# Mutating a minibinder against a Kutzneria OsmC-like protein

The surface this binder covers is a helical patch on a putative OsmC-like protein from Kutzneria, where nonpolar side chains lie among several arginines. The binder, a 93-residue miniprotein, meets it mainly with its third and fourth helices. All structures and binding outcomes here are computed, not measured.

Target sequence: MTVSVQRVGEGRFVARTASGATVDVGGPGFSPVELLEAALAACAAMTAEQLITRRAGADSTFTVVATGAEAEHEVRGVDVAFDLPADEPLATVVPRAVARACKVSRTVEHGAPVAVHLRPE

Starting binder: NKKGEKIVREALKALGIYEKELIEMAKDPKKYAKKYGLSEKEFRNALAFGFADLALHLADIAIFVKKHLKNKRLLSIAERQIETALDMIQKVN

Here is the predicted structure of the unmutated complex.
């Protein structure tokens, strides 16, 4: 699965998925760190969705907030917090299940190599 | 009370049997995915959800024991089963 990011003006970019979904980047849009935070929050929310809705109802709402801790030259960590309906079993299990099931979180936690090069023809 | 403790022991036994069944399927996901007409990826996702849902049922029991029975042994059993179920999520995913 591939995402492209195209410059469309000074400091302004558009990220595009293969399916045609877009996100504005730079300026009033997302920063790169905010995209990382969004990826972690979205993965957590999507992983937990059925666990939450089965107990709190199909129409329940919930929020996941991801906050990066930036240091001089990198993001040192990301805190991912659920805002859940009141339910003690959910509060006990959901964060722990997400931590084990979310591939995006595990990739960030372990680190992965990043290769930078010119795209071949 | 003794009636509540009996209900909890029966529930933990039933959930333990279910957990063994999930663990057995997790040992050979390709075989069981084929048996149920799913891709291996779909089946692994279903197993991960199954272990998480099991952990929720065990958490219900643990909270009941903690609040109403105050039985340290039953609580410890439930908590260990929660940890086992949660650990399996990463193994199957």
């Amino acid at each position: 699965m591939t995402v492209s990011v195209q410059r469309v003006g000074e400091g302004r970019f558009v990220a595009r998925t293969a399916s045609g979904a877009t996100v504005d980047v730079g300026g009033p849009g997302f920063s790169p760190v905010e995209l990382l935070e969004a990826a972690l929050a979205a993965c957590a929310a999507m992983t937990a969705e059925q666990l939450i809705t089965r107990r709190a109802g199909a129409d329940s709402t919930f929020t996941v907030v991801a906050t990066g801790a930036e240091a001089e030259h990198e993001v040192r960590g990301v805190d991912v917090a659920f805002d859940l309906p009141a339910d003690e079993p959910l509060a006990t299990v959901v964060p722990r299940a997400v931590a084990r099931a979310c591939k995006v979180s595990r990739t960030v936690e372990h680190g992965a190599p990043v290769a930078v090069h010119l795209r071949p023809e | 009370n003794k009636k509540g403790e009996k209900i909890v022991r029966e529930a933990l036994k039933a959930l333990g049997i279910y957990e063994k069944e999930l663990i057995e399927m997790a040992k050979d996901p390709k075989k069981y995915a084929k048996k149920y007409g799913l891709s291996e990826k779909e089946f692994r996702n279903a197993l991960a959800f199954g272990f998480a849902d099991l952990a929720l049922h065990l958490a219900d029991i643990a909270i009941f024991v903690k609040k109403h029975l105050k039985n340290k042994r039953l609580l410890s059993i439930a908590e260990r089963q929660i940890e086992t179920a949660l650990d399996m999520i990463q193994k199957v995913n």

At the start, binder helix 3 lies across target L51, P89 and V93 and forms salt bridges with R54, R55 and E88. Helix 4 covers target R96, A97, R100 and A101. Every mutation below is in the binder.

## N45R and E83D

With N45R and E83D, binding is expected to increase relative to the starting design. Position 45, in helix 3, makes no lasting target contact before or after. In helix 4, the shorter aspartate keeps the salt bridges to target R96 and R100 and also rests against R100. Helix 3 gains contact with target Q50 and R54 while losing some with L51, L90 and V93. The shorter acid may seat the binder differently, but neither mutation can be credited alone. Both are carried forward.

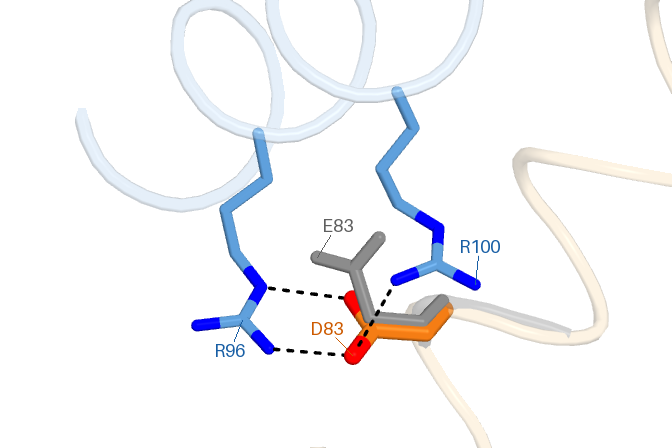
E83D beside target R96 and R100 (blue), with the old side chain in gray, the new one in orange and the old binder overlaid on the new pose. In every panel, a dashed line is a polar contact in that particular model; the description keeps to bonds found in a majority of the models.

## F49N

When F49N is applied, predicted binding strengthens. The helix 3 phenylalanine leans on target Q50, whereas asparagine hydrogen-bonds to Q50 and touches R54. A small amide plausibly suits these polar neighbors better than an aromatic ring does. F49N joins the best design so far.

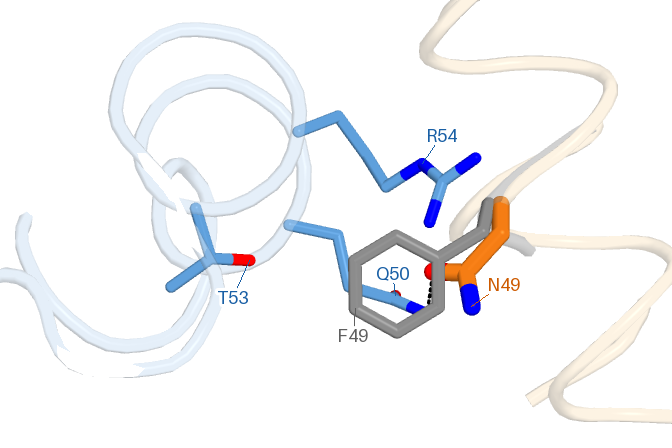
F49N with target Q50, T53 and R54.

## L86I

Judged against the best design so far, the L86I variant's predicted hold is neither firmer nor looser. Leucine in helix 4 touches target L51, R96 and A97. Isoleucine, which branches closer to the backbone, gives up L51 but keeps the others, apparently at little cost. Leucine stays.

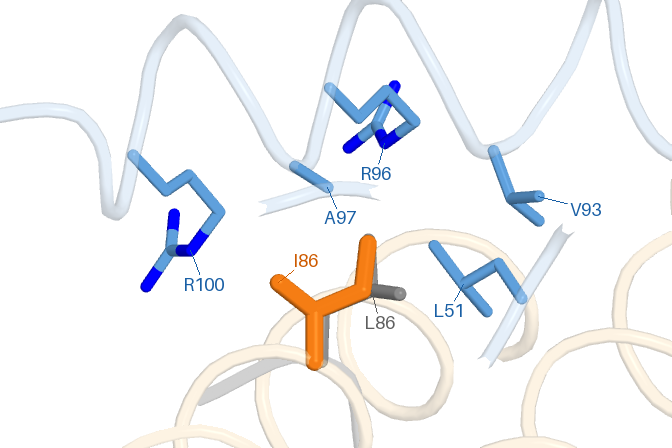
L86I among target L51, V93, R96, A97 and R100.

## L56Q and Q90M

With L56Q and Q90M, binding is expected to fall far below that of the best design so far. In helix 3, L56 lies against target R54, R55 and P89. Glutamine keeps only R55 of these and adds a hydrogen bond to the target's L51 backbone. In helix 4, methionine touches target T47 and A101 but cannot reproduce Q90's hydrogen bond to the T47 backbone. Lost nonpolar packing, the lost bond or both could be responsible. Neither mutation is kept.

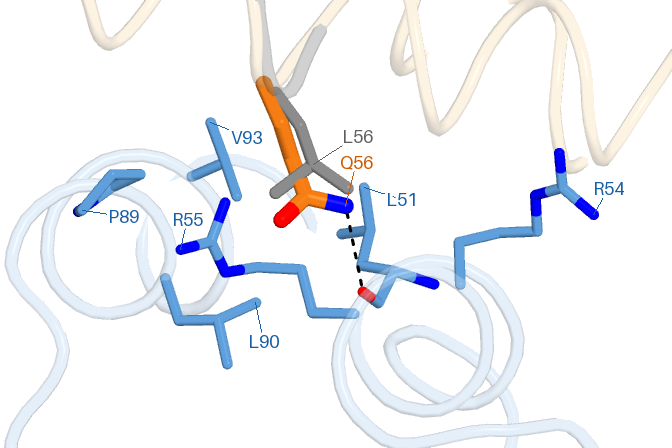
L56Q with nearby target residues, including L51, R54, R55 and P89.

## A52M and A59N

When A52M and A59N are applied, modelled binding weakens sharply. Both sit in helix 3. Methionine reaches the same target residues as A52, namely Q50, L51 and R54. Where A59 simply touches target P89 and T92, asparagine hydrogen-bonds to T92 and the P89 backbone and meets V93.

Elsewhere, binder N49 loses its bond to target Q50, and binder I89 parts from target L51. Larger side chains may disturb a close fit, a cost that new hydrogen bonds need not repay. The pair is dropped.

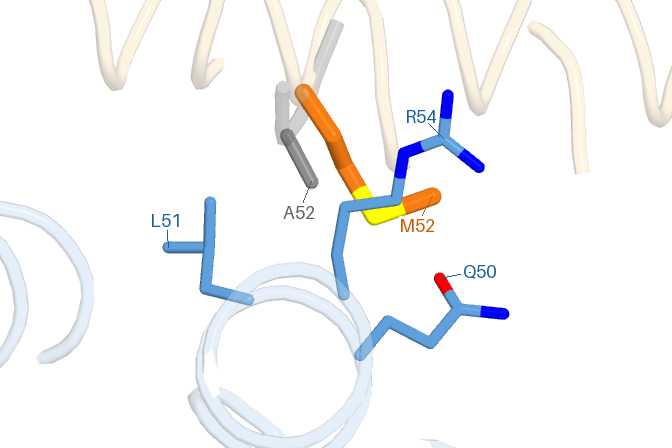
A52M with target Q50, L51 and R54.

## A55T

The A55T variant's computed grip is about as firm as that of the best design so far. This helix 3 alanine only grazes target L51 and V93, and threonine contacts both more fully. Binder L56 meanwhile loses target P89, so gains and losses may cancel. Alanine remains.

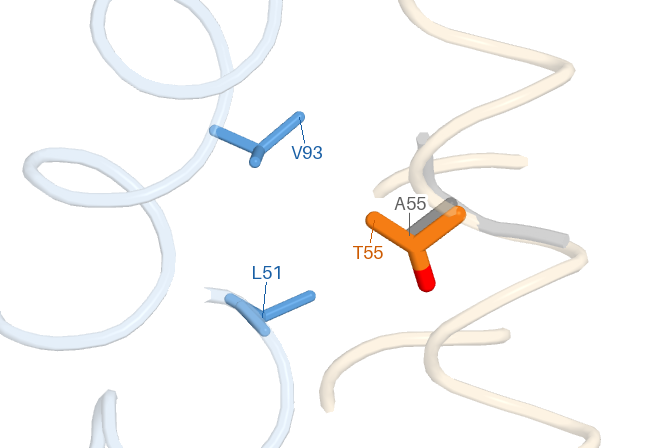
A55T beside target L51 and V93.

## K2S and Q90H

With K2S and Q90H, binding is expected to stay level with the best design so far. Position 2, in helix 1, has no stable contact with the target in either form. Histidine at 90 preserves the hydrogen bond to the target's T47 backbone and the contact with A101. Like glutamine, it can donate a hydrogen bond, which may explain the tolerance. Neither mutation is adopted.

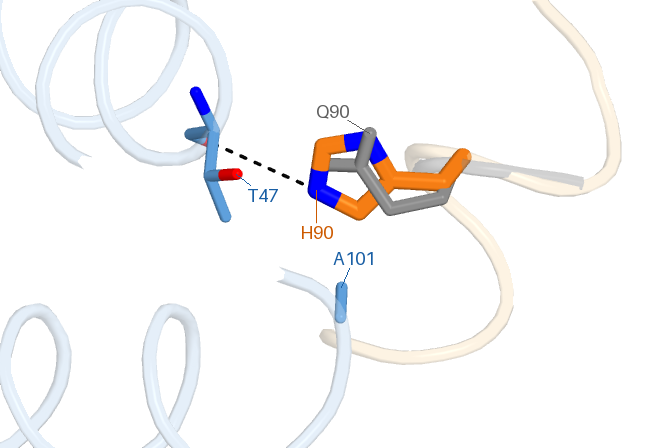
Q90H with target T47 and A101.

## D60E

When D60E is applied, predicted binding is essentially unchanged. The helix 3 aspartate hardly reaches target P89, while the longer glutamate rests on it and forms a salt bridge with target R55. The cost of desolvating the charges and ordering a flexible side chain may offset that gain. D60 is retained.

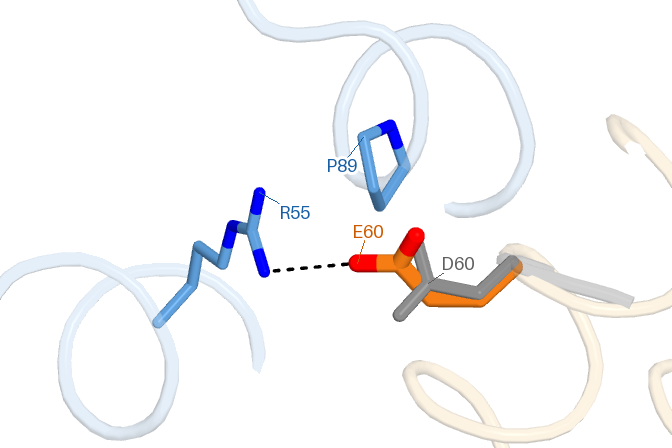
D60E with target R55 and P89.

## A52P and A59G

Against the best design so far, the variant with A52P and A59G has a far looser predicted hold. Proline keeps alanine's contacts with target Q50, L51 and R54, but glycine loses target P89 and only brushes T92 and V93. The hydrogen bonds from binder N49 and Q90 also disappear. Proline lacks the backbone NH that a helix uses, and glycine adds flexibility, so either could unsettle helix 3. Both are discarded.

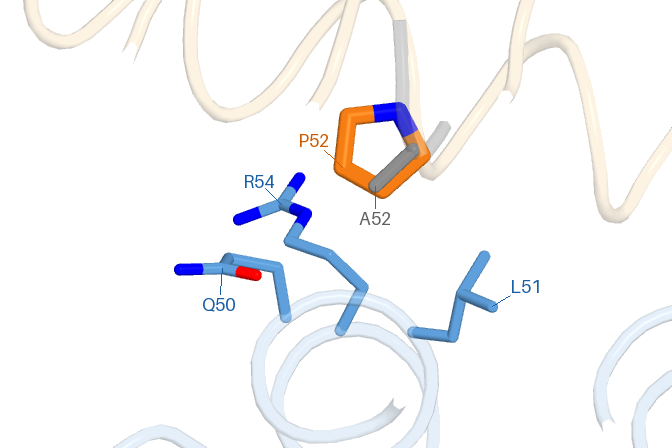
A52P beside target Q50, L51 and R54.

## A52V and L86W

With A52V and L86W, binding is expected to decrease greatly. Valine meets the same target residues as alanine. Tryptophan trades target R96 for T47, R100 and A101 and hydrogen-bonds to the A97 backbone. However, binder Q90 loses its bond to target T47, and binder I89 loses target L51. The large ring may crowd its helix 4 neighbors, or the branched valine may fit helix 3 poorly. Neither goes forward.

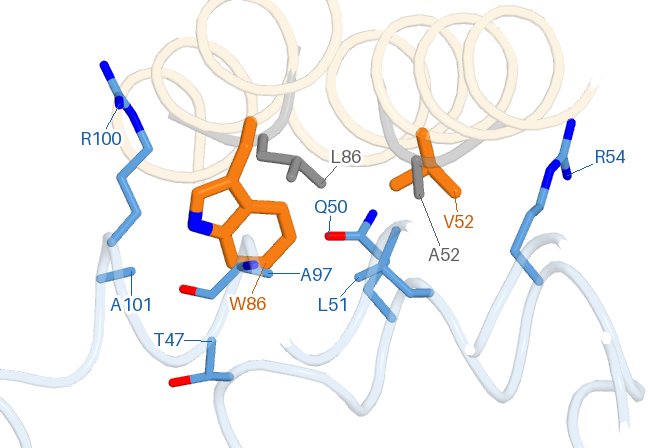
L86W and A52V with target T47, Q50, L51, R54, A97, R100 and A101.

## M25Q

When M25Q is applied, modelled binding persists at about the same strength. Neither side chain at this helix 1 position engages the target consistently, which fits the lack of effect. Methionine stays.

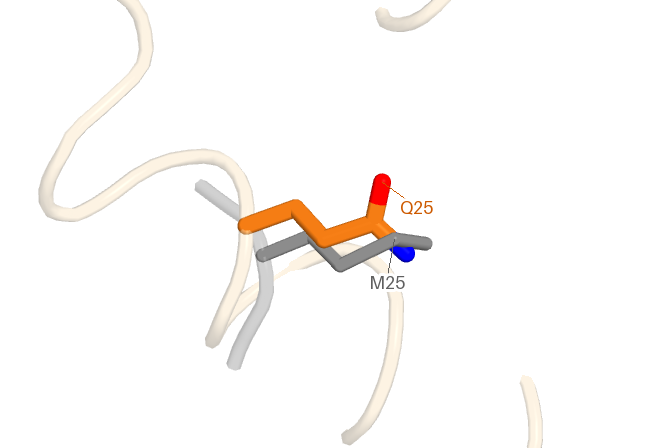
M25Q, with no target residue near enough to be drawn.

## L86V

Compared with the best design so far, the L86V variant is predicted to hold about equally well. The smaller valine keeps target A97 but loses L51 and R96. Elsewhere, binder R45 gains a salt bridge with target E49, and binder A48 and I89 meet target Q50, although N49's hydrogen bond to it is lost. These new contacts may compensate for the reduced packing. Leucine is again retained.

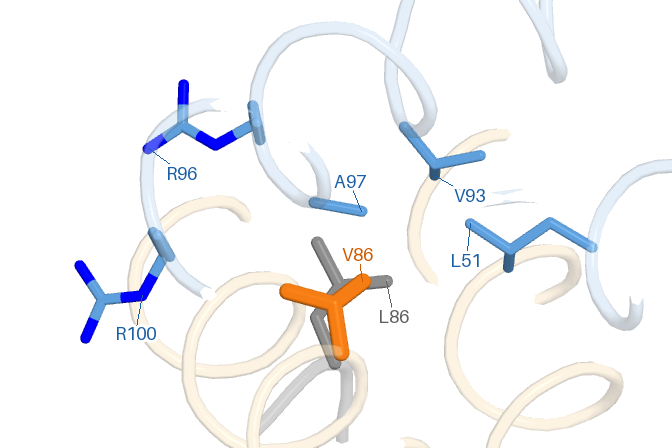
L86V among target L51, V93, R96, A97 and R100.

## D83V

With D83V, binding is expected to drop steeply relative to the best design so far. Valine touches target R100 and A101 but cannot form aspartate's salt bridges with R96 and R100. Binder E79 also parts from target R96, and binder Q90 loses its hydrogen bond. Since glutamate makes the same bridges as aspartate, this single mutation suggests that negative charge here anchors helix 4. D83 stays.

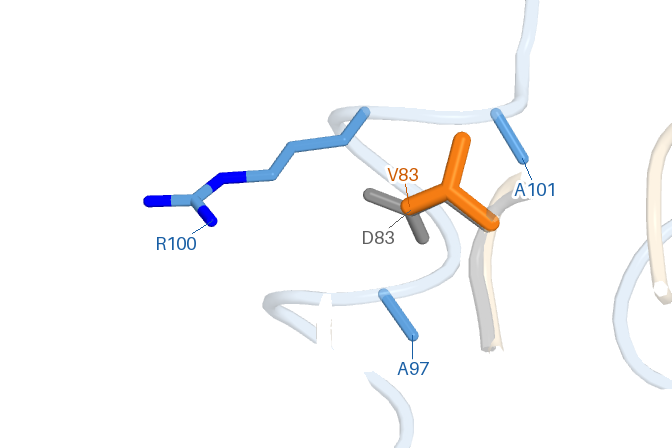
D83V with target A97, R100 and A101, the old binder overlaid on the new pose.

## A55M

When A55M is applied, predicted binding weakens. Like threonine, methionine makes fuller contact with target L51 and V93 while binder L56 loses target P89. Binder L86 also shifts from target L51 and R96 toward R100 and A101. Similar losses are tolerated in A55T and L86V, so the contacts alone do not explain the decline. Methionine may simply be too long for the space, and it is not kept.

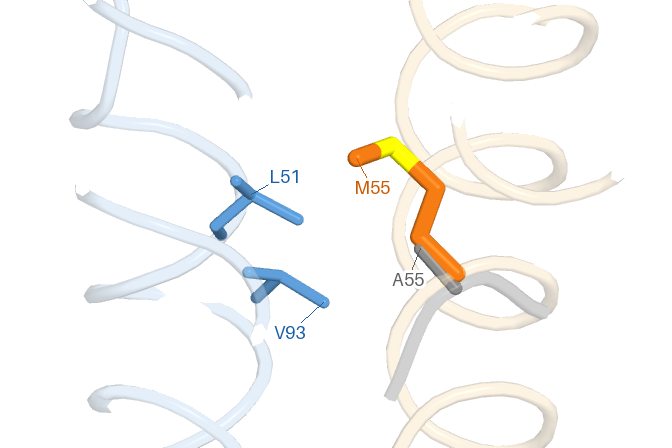
A55M beside target L51 and V93.

## R45K

The R45K variant's modelled hold is neither firmer nor looser than that of the best design so far. Both side chains are positively charged and only skim target Q50, so little changes at the interface. Arginine remains.

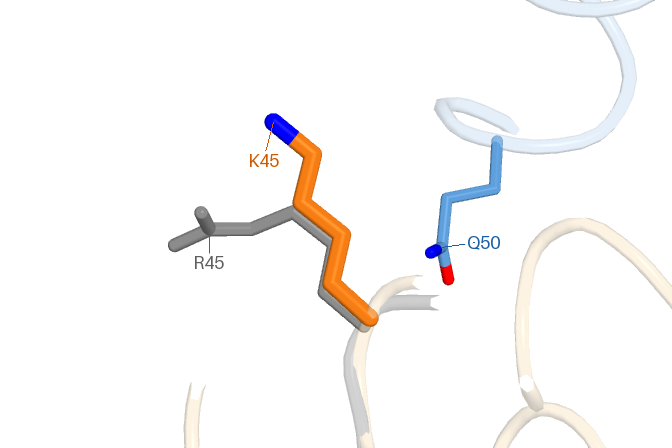
R45K near target Q50.

## D60T

With D60T, binding is expected to stay level. Threonine, like aspartate, makes only glancing contact with target P89. Together with D60E, this suggests that charge at position 60 matters little. The mutation is not adopted.

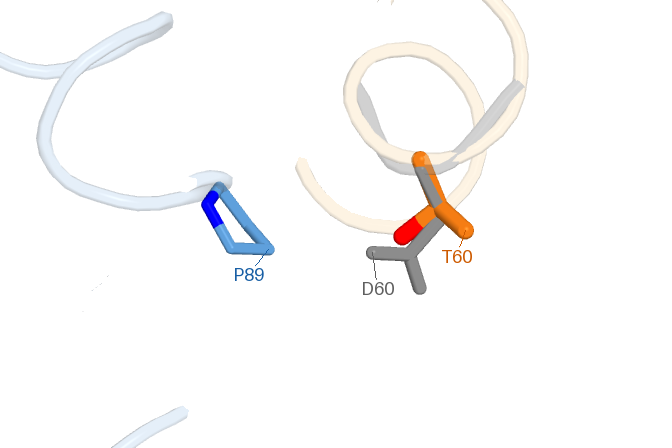
D60T near target P89.

## The resulting design

The best design overall carries N45R, F49N and E83D. It is predicted to bind far better than the starting design, and its interface is modelled with confidence.

Final binder: NKKGEKIVREALKALGIYEKELIEMAKDPKKYAKKYGLSEKEFRRALANGFADLALHLADIAIFVKKHLKNKRLLSIAERQIDTALDMIQKVN

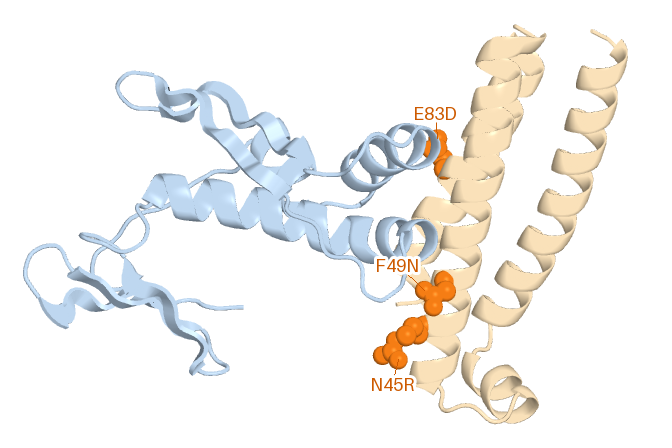
The final complex, with the target in pale blue, the binder in pale orange and the side chains changed by N45R, F49N and E83D as orange spheres.

## What this target wants from a binder

On binder helix 4, the predictions favor an acid at 83 facing target R96 and R100, accompanied by binder D87's salt bridge to R100. Position 86 accepts leucine, isoleucine or valine. A hydrogen-bond donor at 90, glutamine or histidine, appears to suit the target's T47 backbone, though no variant isolates that bond's contribution.

On helix 3, they favor asparagine over phenylalanine at 49, and retaining alanines at 52 and 59 with leucine at 56. The evidence for those last three comes only from paired mutations. Position 55 takes alanine or threonine. Binder D53 and K67 form salt bridges with target R54 and E88, respectively, but are untested, while the substitutions tried at 2, 25 and 60 make little difference.

The predictions argue against replacing the acid at 83 with a nonpolar residue or putting methionine at 55. More tentatively, they disfavor bulk at 52, 59 or 86 and helix-breaking residues in helix 3. On this surface, they favor compact side chains and well-placed charges over simply adding contacts.